The target was an HPt domain-containing protein from Desulfovibrionaceae.

Target sequence: MIFKDYADHFELDKALERFCGDKELLCEAIAIYKEEAKKHLAIIETLLQTGDLQKASLHAHTLKGESGAVGAKAAQFASDKLEKATKNNELKSSQELYKKVIEEANLAFKVLPETVEQI

Starting nanobody, numbered sequentially along the chain: QGQLVESGGGLVQPGGSLRLSCADAGSTEGHFVTGWYRQAPGKERELVARIGYLGLIAYADFVKGRFTISRDNAKSTLYLQMNSLKPEDTAMYYCAKQDIFSIETGLAYWGQGTRVTVSA

The two are predicted to dock like this:
């Protein structure tokens, strides 16, 4: 765990267990996550602007799974809420939830370890 | 999707070399970690070498610089160059791939294996 103040936002110890203690592979997963999550967020923003909530839900689903895999628990939870709202075609709620997803993802980009030593 | 085919195994003397290939006919989606594993008779399957989606390479300690993993993305082929082979390297060699975001819960895809025998 990188910071105690963010313990309820992250589950890095559980993520490391899923990677069988392979810190180098977890670091690679985190690096991929930071790039892929930015792409999904940009796509979701566009899809919400054009009203294509069903496609936005697919990207939120992917973001949920990737966030969970690297131990970004709060981003995973926010993405799950966004997935559900977009699946139900709730545009106003989806726009509000997207802001929460952005907040949690940006926190993850800042806080998630960049090196094996930080794990 | 699970169409991994290994080749290049055989019988070789100690000190010899072999190059294993793993053709992946089925995968263009996902963020795969790919690698070589081996299983000697009576032993558990063990990692030999892996290469991540971004190219991060790791080797098992017993490799000690003797093997080199590489990947040709244009041909969707994974390689293991094995030099300075020892009798202890005798095993079935398998290639495998798994999505990095599904390491615990996702399905690993395995080849059928290729046999490597190192004997005088």
């Amino acid at each position: 765990m990188i910071f105690k103040d963010y313990a309820d936002h992250f589950e890095l110890d559980k993520a490391l267990e899923r990677f069988c203690g392979d810190k180098e592979l977890l670091c690679e997963a985190i690096a991929i996550y930071k790039e892929e999550a930015k792409k999904h967020l940009a796509i979701i923003e566009t899809l919400l602007q054009t009203g294509d909530l069903q496609k936005a839900s697919l990207h939120a689903h992917t973001l949920k799974g990737e966030s969970g895999a690297v131990g970004a628990k709060a981003a995973q939870f926010a993405s799950d809420k966004l997935e559900k709202a977009t699946k139900n075609n709730e545009l106003k709620s989806s726009q509000e939830l997207y802001k929460k997803v952005i907040e949690e993802a940006n926190l993850a980009f800042k806080v998630l370890p960049e090196t094996v030593e930080q794990i | 999707q699970g169409q991994l085919v290994e080749s290049g195994g055989g019988l070789v003397q100690p000190g010899g070399s072999l190059r294993l290939s793993c053709a992946d006919a089925g995968s263009t989606e996902g963020h795969f970690v790919t690698g070589w594993y081996r299983q000697a008779p009576g032993k558990e399957r063990e990692l030999v070498a892996r290469i991540g989606y971004l190219g991060l390479i790791a080797y098992a300690d017993f490799v000690k610089g003797r093997f080199t993993i590489s990947r040709d993305n244009a041909k969707s082929t994974l390689y293991l160059q094995m030099n300075s082979l020892k009798p202890e390297d005798t095993a079935m060699y398998y290639c495998a791939k798994q999505d990095i975001f599904s390491i615990e819960t996702g399905l690993a895809y395995w080849g059928q294996g290729t046999r490597v025998t190192v004997s005088a």

Every structure and binding outcome here was predicted by computation, not measured in an experiment.

## Variant 1: L54->N, I100->F

With L54->N and I100->F, predicted recognition of the target was far poorer than in the template, meaning the best design so far, here the starting nanobody. Binder L54 had rested on target E28 and I32, and I100 on a largely hydrophobic patch around target F19, L25 and A29. No reliable pose emerged, so the contacts could not explain the loss.

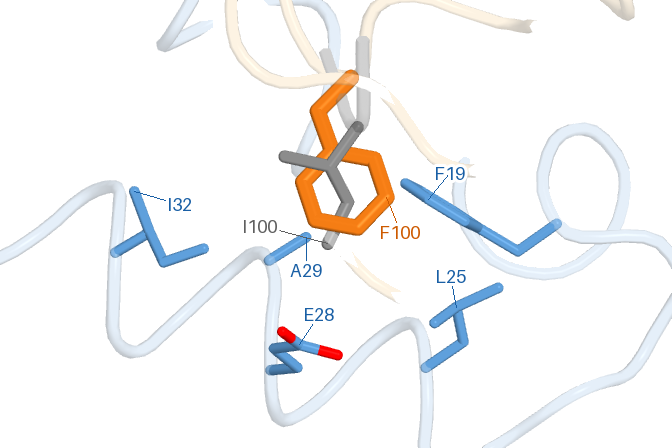
I100->F, with the old side chain gray, the new one orange, and target F19, L25, E28, A29 and I32 blue. In every panel, a dashed line is a polar contact in that particular model; a bond that most other predictions lack is treated as absent in the text.

## Variant 2: R50->F, Y53->A, L54->V

The R50->F, Y53->A and L54->V variant greatly underperformed the template in modelled binding. Binder R50 had formed a salt bridge with target D22, which uncharged phenylalanine cannot make, while Y53 and L54 had covered target I32. The new placement was uncertain, but losing the charge pair plausibly contributed.

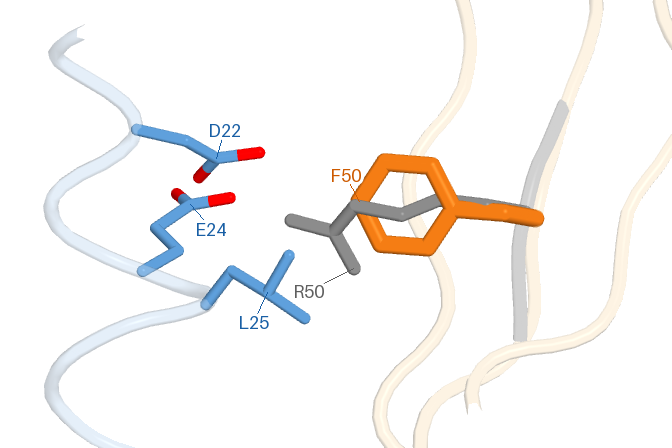
R50->F laid onto the template's pose, beside target D22, E24 and L25.

## Variant 3: V33->L, G52->Y, Y53->L

The predicted effect of V33->L, G52->Y and Y53->L was strongly unfavorable. Binder V33 had touched target L25, and G52 had just grazed target E28. Glycine has no side chain, so tyrosine may have crowded that spot, though there was no dependable pose to check.

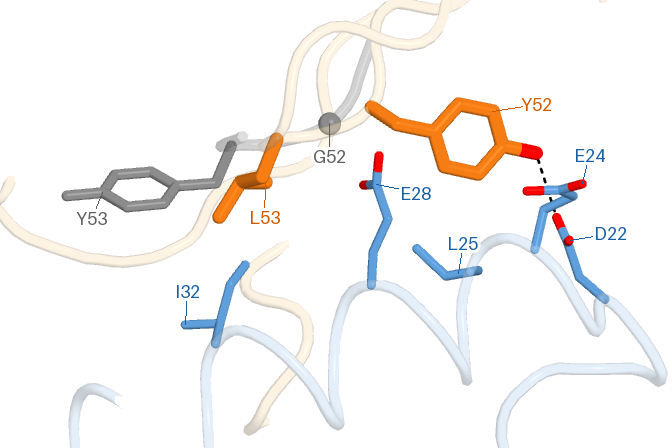
G52->Y and Y53->L near target D22, E24, L25, E28 and I32.

## Variant 4: R50->M, G52->N

R50->M with G52->N was computed to lower affinity sharply. Methionine is long and flexible like arginine, but offers no positive charge to target D22, and asparagine added bulk near target E28. The complex could not be modelled confidently, and either mutation could have been responsible.

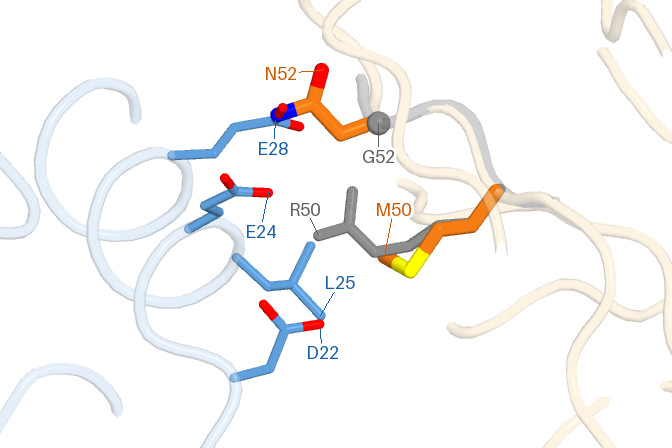
R50->M and G52->N overlaid on the template's pose, with target D22, E24, L25 and E28.

## Variant 5: V33->A, Y53->W

V33->A with Y53->W was a large predicted loss for binding. Alanine shortened the side chain that had reached target L25, while tryptophan enlarged the one on target I32. Without a settled pose, a gap at one site could not be distinguished from crowding at the other.

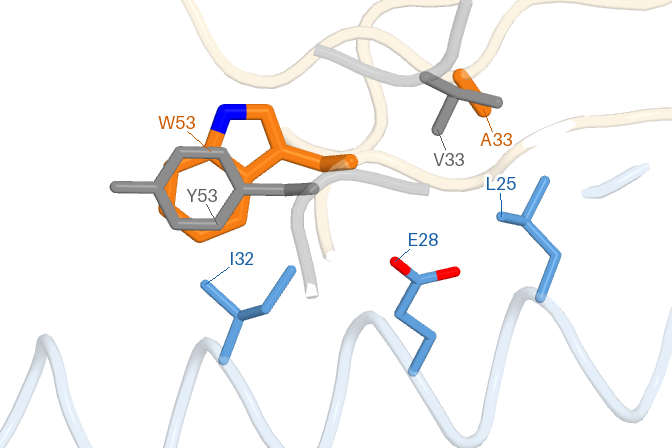
Y53->W and V33->A with target L25, E28 and I32.

## Variant 6: R50->W, G52->Y, I103->P

In the R50->W, G52->Y and I103->P variant, modelled recognition fell far below the template's. The binder gave up its charged partner for target D22, took two large rings into CDR2, and placed backbone-restricting proline where I103 had met target F19. No trustworthy new contacts could be assigned.

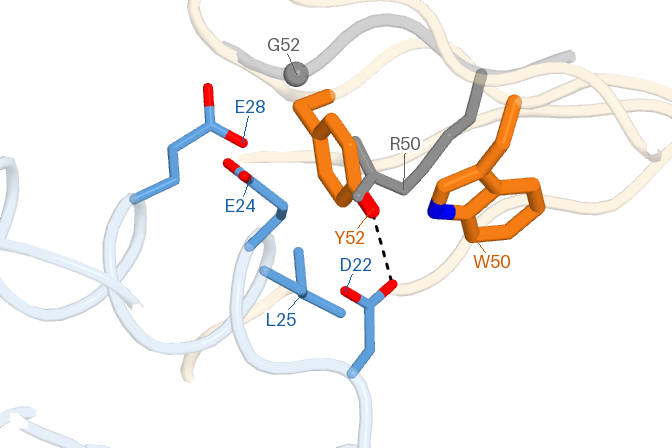
G52->Y and R50->W beside target D22, E24, L25 and E28.

## Variant 7: I100->V, F101->L, E104->H

Predicted binding with I100->V, F101->L and E104->H underperformed the template. Binder V100 kept target F19, L25 and A29 but no longer reached E28 or I32. L101 picked up target A29 while losing A69 and V70, and H104 let go of target R18. Binder L56 and I103 also lost their packing. The smaller hydrophobic side chains probably filled this surface less completely.

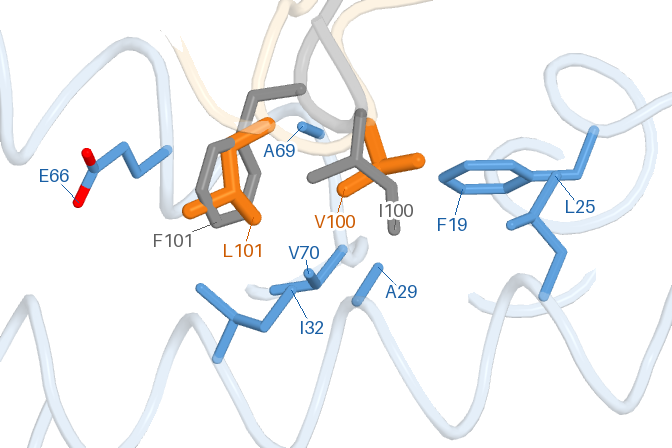
F101->L and I100->V with target F19, L25, A29, I32, A69 and V70.

## Variant 8: R50->V, L54->H, A58->N

The computed effect of R50->V, L54->H and A58->N was very unfavorable. Short, neutral valine could not replace the salt bridge to target D22, and histidine put a polar ring where leucine had met target I32. Binder A58 had only brushed target E24. The pose was too uncertain to interpret further.

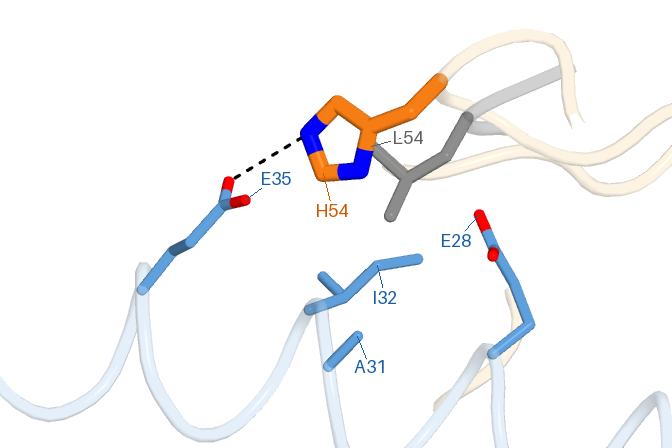
L54->H near target E28, A31, I32 and E35.

## Variant 9: R50->L, L54->N, L56->F

R50->L, L54->N and L56->F were predicted to reduce affinity greatly. Again the charge facing target D22 was gone, this time alongside changes to the binder leucines lying on target I32 and E24. No convincing arrangement of the complex resulted.

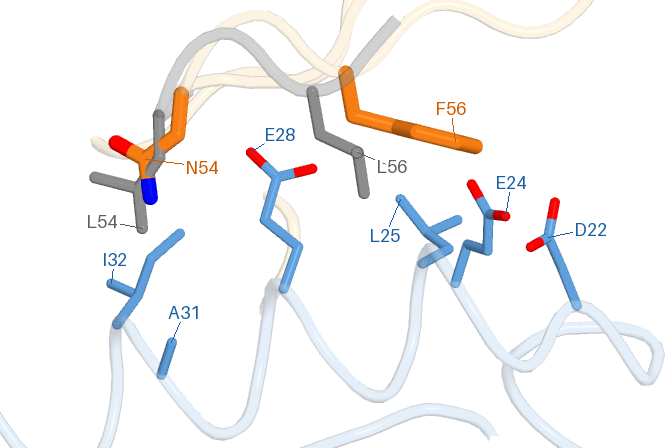
L56->F and L54->N with target E24, L25, E28 and I32.

## Variant 10: Y53->R, L54->V, F101->Y

Together, Y53->R, L54->V and F101->Y were a major loss for modelled binding. Binder F101 had nestled among target I32, Y33, E66, A69 and V70. A tyrosine hydroxyl can be costly to bury in such mostly nonpolar surroundings, but the pose was unresolved and the CDR2 mutations may also have mattered.

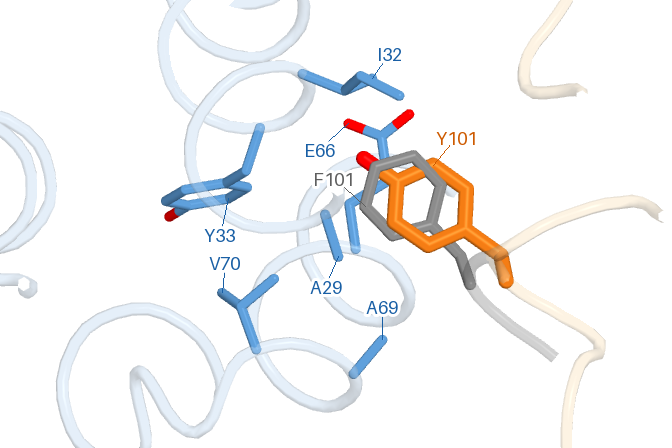
F101->Y among target A29, I32, Y33, E66, A69 and V70.

## Variant 11: Y53->P, L54->R

With Y53->P and L54->R, predicted recognition improved, and this variant became the template. Binder R54 kept leucine's backbone hydrogen bond to target E28 and its packing on E28 and I32, and added a salt bridge to target E35. Arginine's long stem can pack while its tip pairs with an acid.

Proline has no backbone NH, and binder P53 lost the hydrogen bond to target E28, though it lay against E28 and I32. Binder I100 also slipped off target I32. The new salt bridge plausibly outweighed these costs, but neither mutation was tested alone.

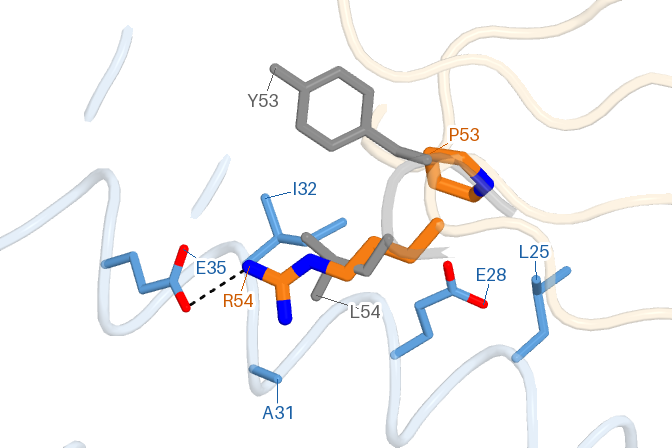
L54->R and Y53->P with target E28, I32 and E35.

## Variant 12: R50->L, R54->G

The R50->L and R54->G variant fell far short of the new template in computed binding. It removed the arginines paired with target D22 and E35, and no credible pose remained, consistent with this acidic face favoring positive partners.

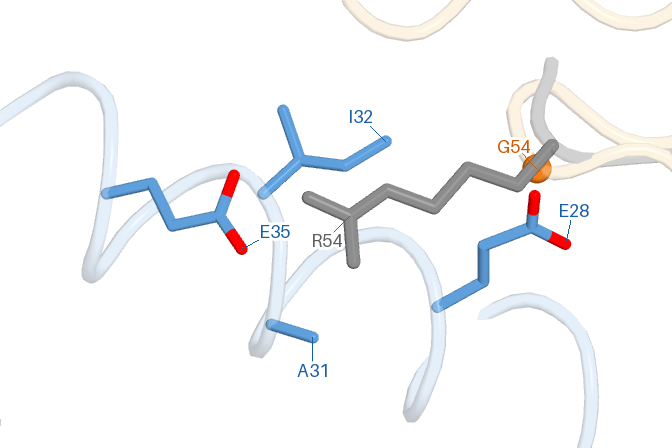
R54->G superimposed on the template's pose, near target E28, A31, I32 and E35.

## Variant 13: V33->Y, G52->A, I100->L

V33->Y, G52->A and I100->L had an unfavorable predicted effect. Binder Y33 and L100 kept their predecessors' target partners, and A52 settled against target E28, while binder H31 lost target I32. These modest contact changes did not clearly explain the decline.

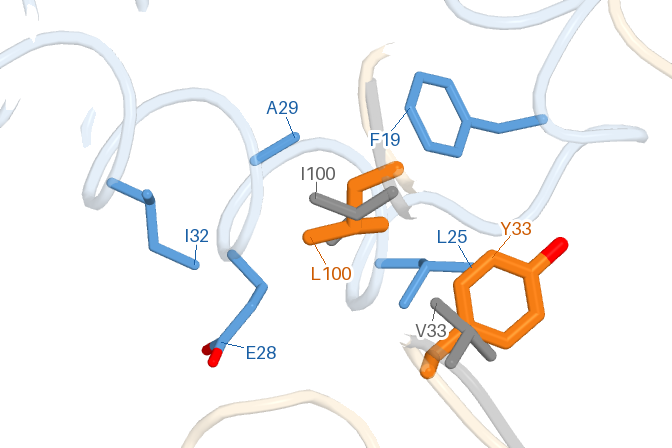
I100->L and V33->Y with target F19, L25, E28, A29 and I32.

## Variant 14: R50->G, I103->V

R50->G with I103->V was modelled as strongly affinity-lowering. Binder G50 lost both the salt bridge to target D22 and the packing on L25, whereas V103 kept target F19 and added R18. That contrast pointed to the missing arginine as the likelier cause.

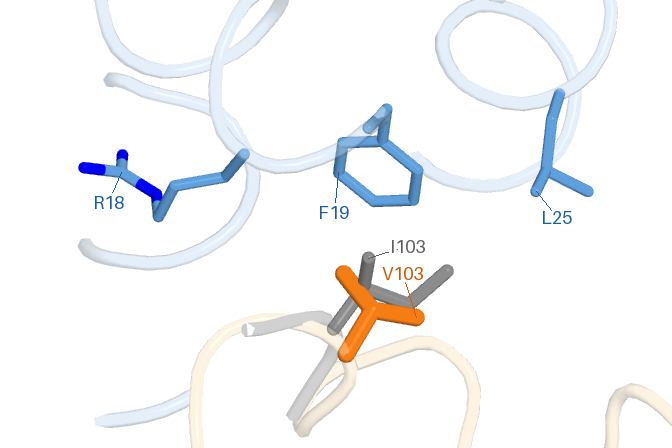
I103->V beside target R18, F19 and L25.

## Variant 15: V33->F, F101->W

V33->F with F101->W was a heavy loss for predicted binding. Binder F33 still touched target L25, but I100 no longer did. W101 lost target A29 and V70, both reached by F101 in this template, although binder I103 gained target R18. The larger rings may have kept CDR3 from seating closely.

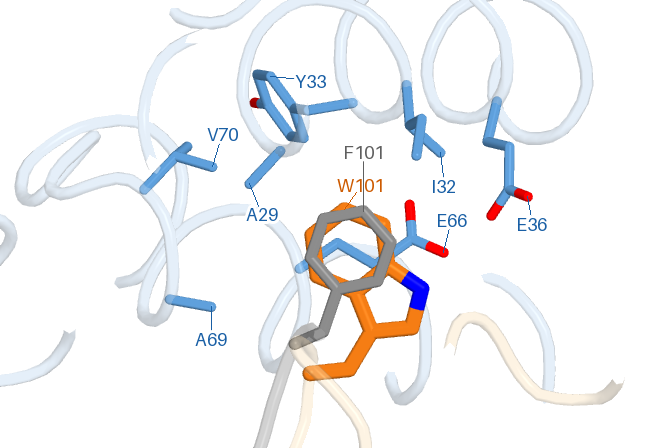
F101->W among target A29, I32, Y33, E66, A69 and V70.

## Variant 16: H31->F, T34->K, E104->G

In the H31->F, T34->K and E104->G variant, computed recognition improved, and all three mutations entered the template. Binder F31 met target I32 and E36 as histidine had, K34 made no persistent contact, and G104 only skimmed target R18, where glutamate had packed. A more hydrophobic ring may have suited target I32, but the contacts left the gain unexplained.

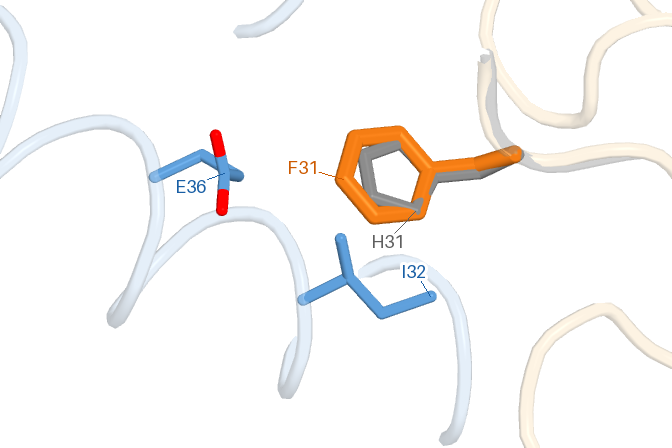
H31->F against target I32 and E36.

## Variant 17: G52->S, I103->L, L107->E

The G52->S, I103->L and L107->E variant outperformed the template in predicted binding and replaced it. Binder S52 hydrogen-bonded to target E28, which glycine had hardly reached. L103 stayed on target F19 but not L25, and E107 had no lasting target contact. Elsewhere, binder T105 gained target R18 and P53 left target E28. Serine's small hydroxyl offered an attractive explanation, though its contribution was not isolated.

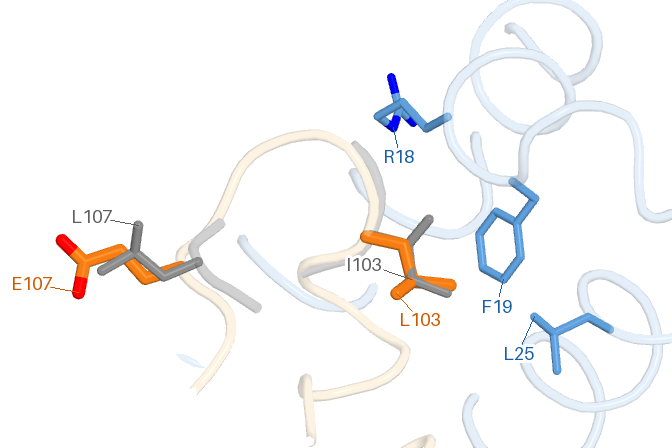
I103->L and L107->E, shown with target R18, F19 and L25.

## Variant 18: F31->R, V33->I, F101->Y

The modelled effect of F31->R, V33->I and F101->Y was severely unfavorable. Binder R31 traded packing on target I32 and E36 for a salt bridge to E66. Y101 kept its packing and hydrogen-bonded to the backbone of target A29 and Y33. Binder I33 stayed on target L25, while T105 lost target R18. The new polar bonds perhaps failed to repay the lost packing and the cost of shedding water.

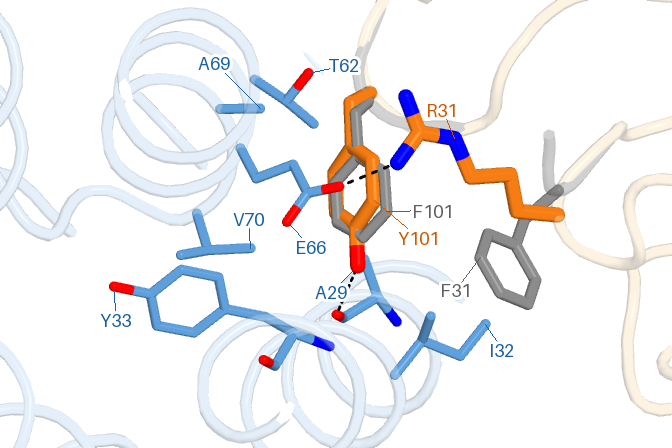
F101->Y and F31->R with target A29, I32, Y33, E66, A69 and V70.

## Variant 19: F32->Y, P53->Y, T105->S

F32->Y, P53->Y and T105->S were predicted to roughly preserve affinity, so the template stayed. Binder Y53 regained the backbone hydrogen bond to target E28 but lost I32. S105 released target R18, I100 gained target E28, and Y32 had no steady target partner. The gains and losses may have cancelled.

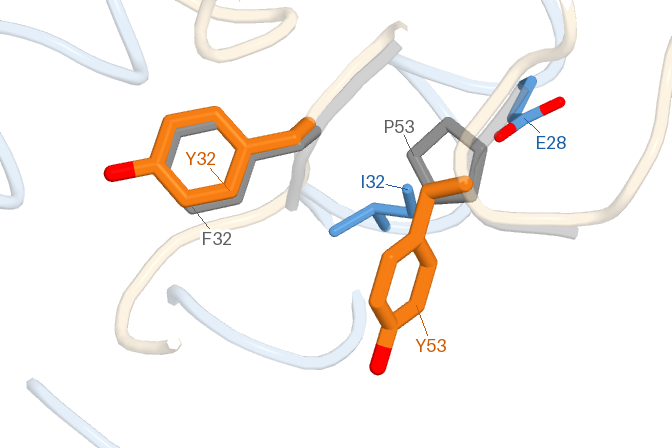
P53->Y and F32->Y, shown with target E28 and I32.

## What the predictions favored

The best design was variant 17, whose predicted binding was far better than the starting nanobody's. It carried H31->F, T34->K, G52->S, Y53->P, L54->R, I103->L, E104->G and L107->E.

Final sequence: QGQLVESGGGLVQPGGSLRLSCADAGSTEGFFVKGWYRQAPGKERELVARISPRGLIAYADFVKGRFTISRDNAKSTLYLQMNSLKPEDTAMYYCAKQDIFSLGTGEAYWGQGTRVTVSA

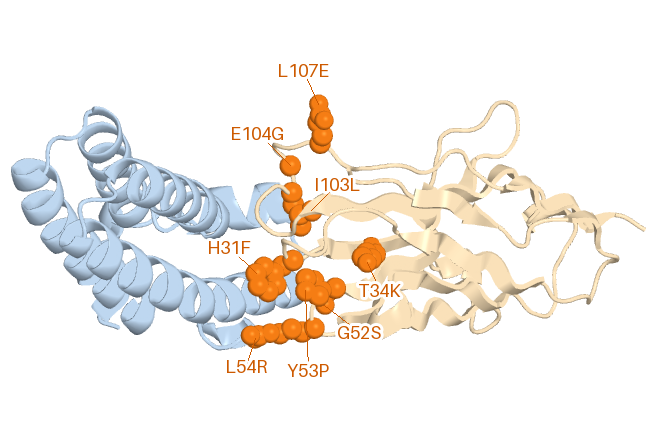
The final complex, with the target pale blue, the binder pale orange, and side chains differing from the start as orange spheres.

The predictions favored a CDR2 that complemented the target's acids: binder R50 for target D22, R54 for E35, and a small hydrogen-bond donor, S52, for E28. Binder position 53 accepted proline or tyrosine. Hydrophobic side chains carried most of the remaining interface, with binder F101 among target A29, I32, Y33, A69 and V70, and binder I100 on target F19, L25 and A29. Around them, binder F31 covered target I32, V33 and L56 met target L25, and L103 met target F19.

Because mutations always came in groups, advice on single positions remained an inference. The clearest thing to avoid was replacing binder R50, since every variant lacking it was predicted to bind far worse. The predictions also disfavored variants with bulky residues at binder position 52 or substitutes for V33, I100 and F101, favoring instead a close hydrophobic fit bordered by arginines that reached the target's acids.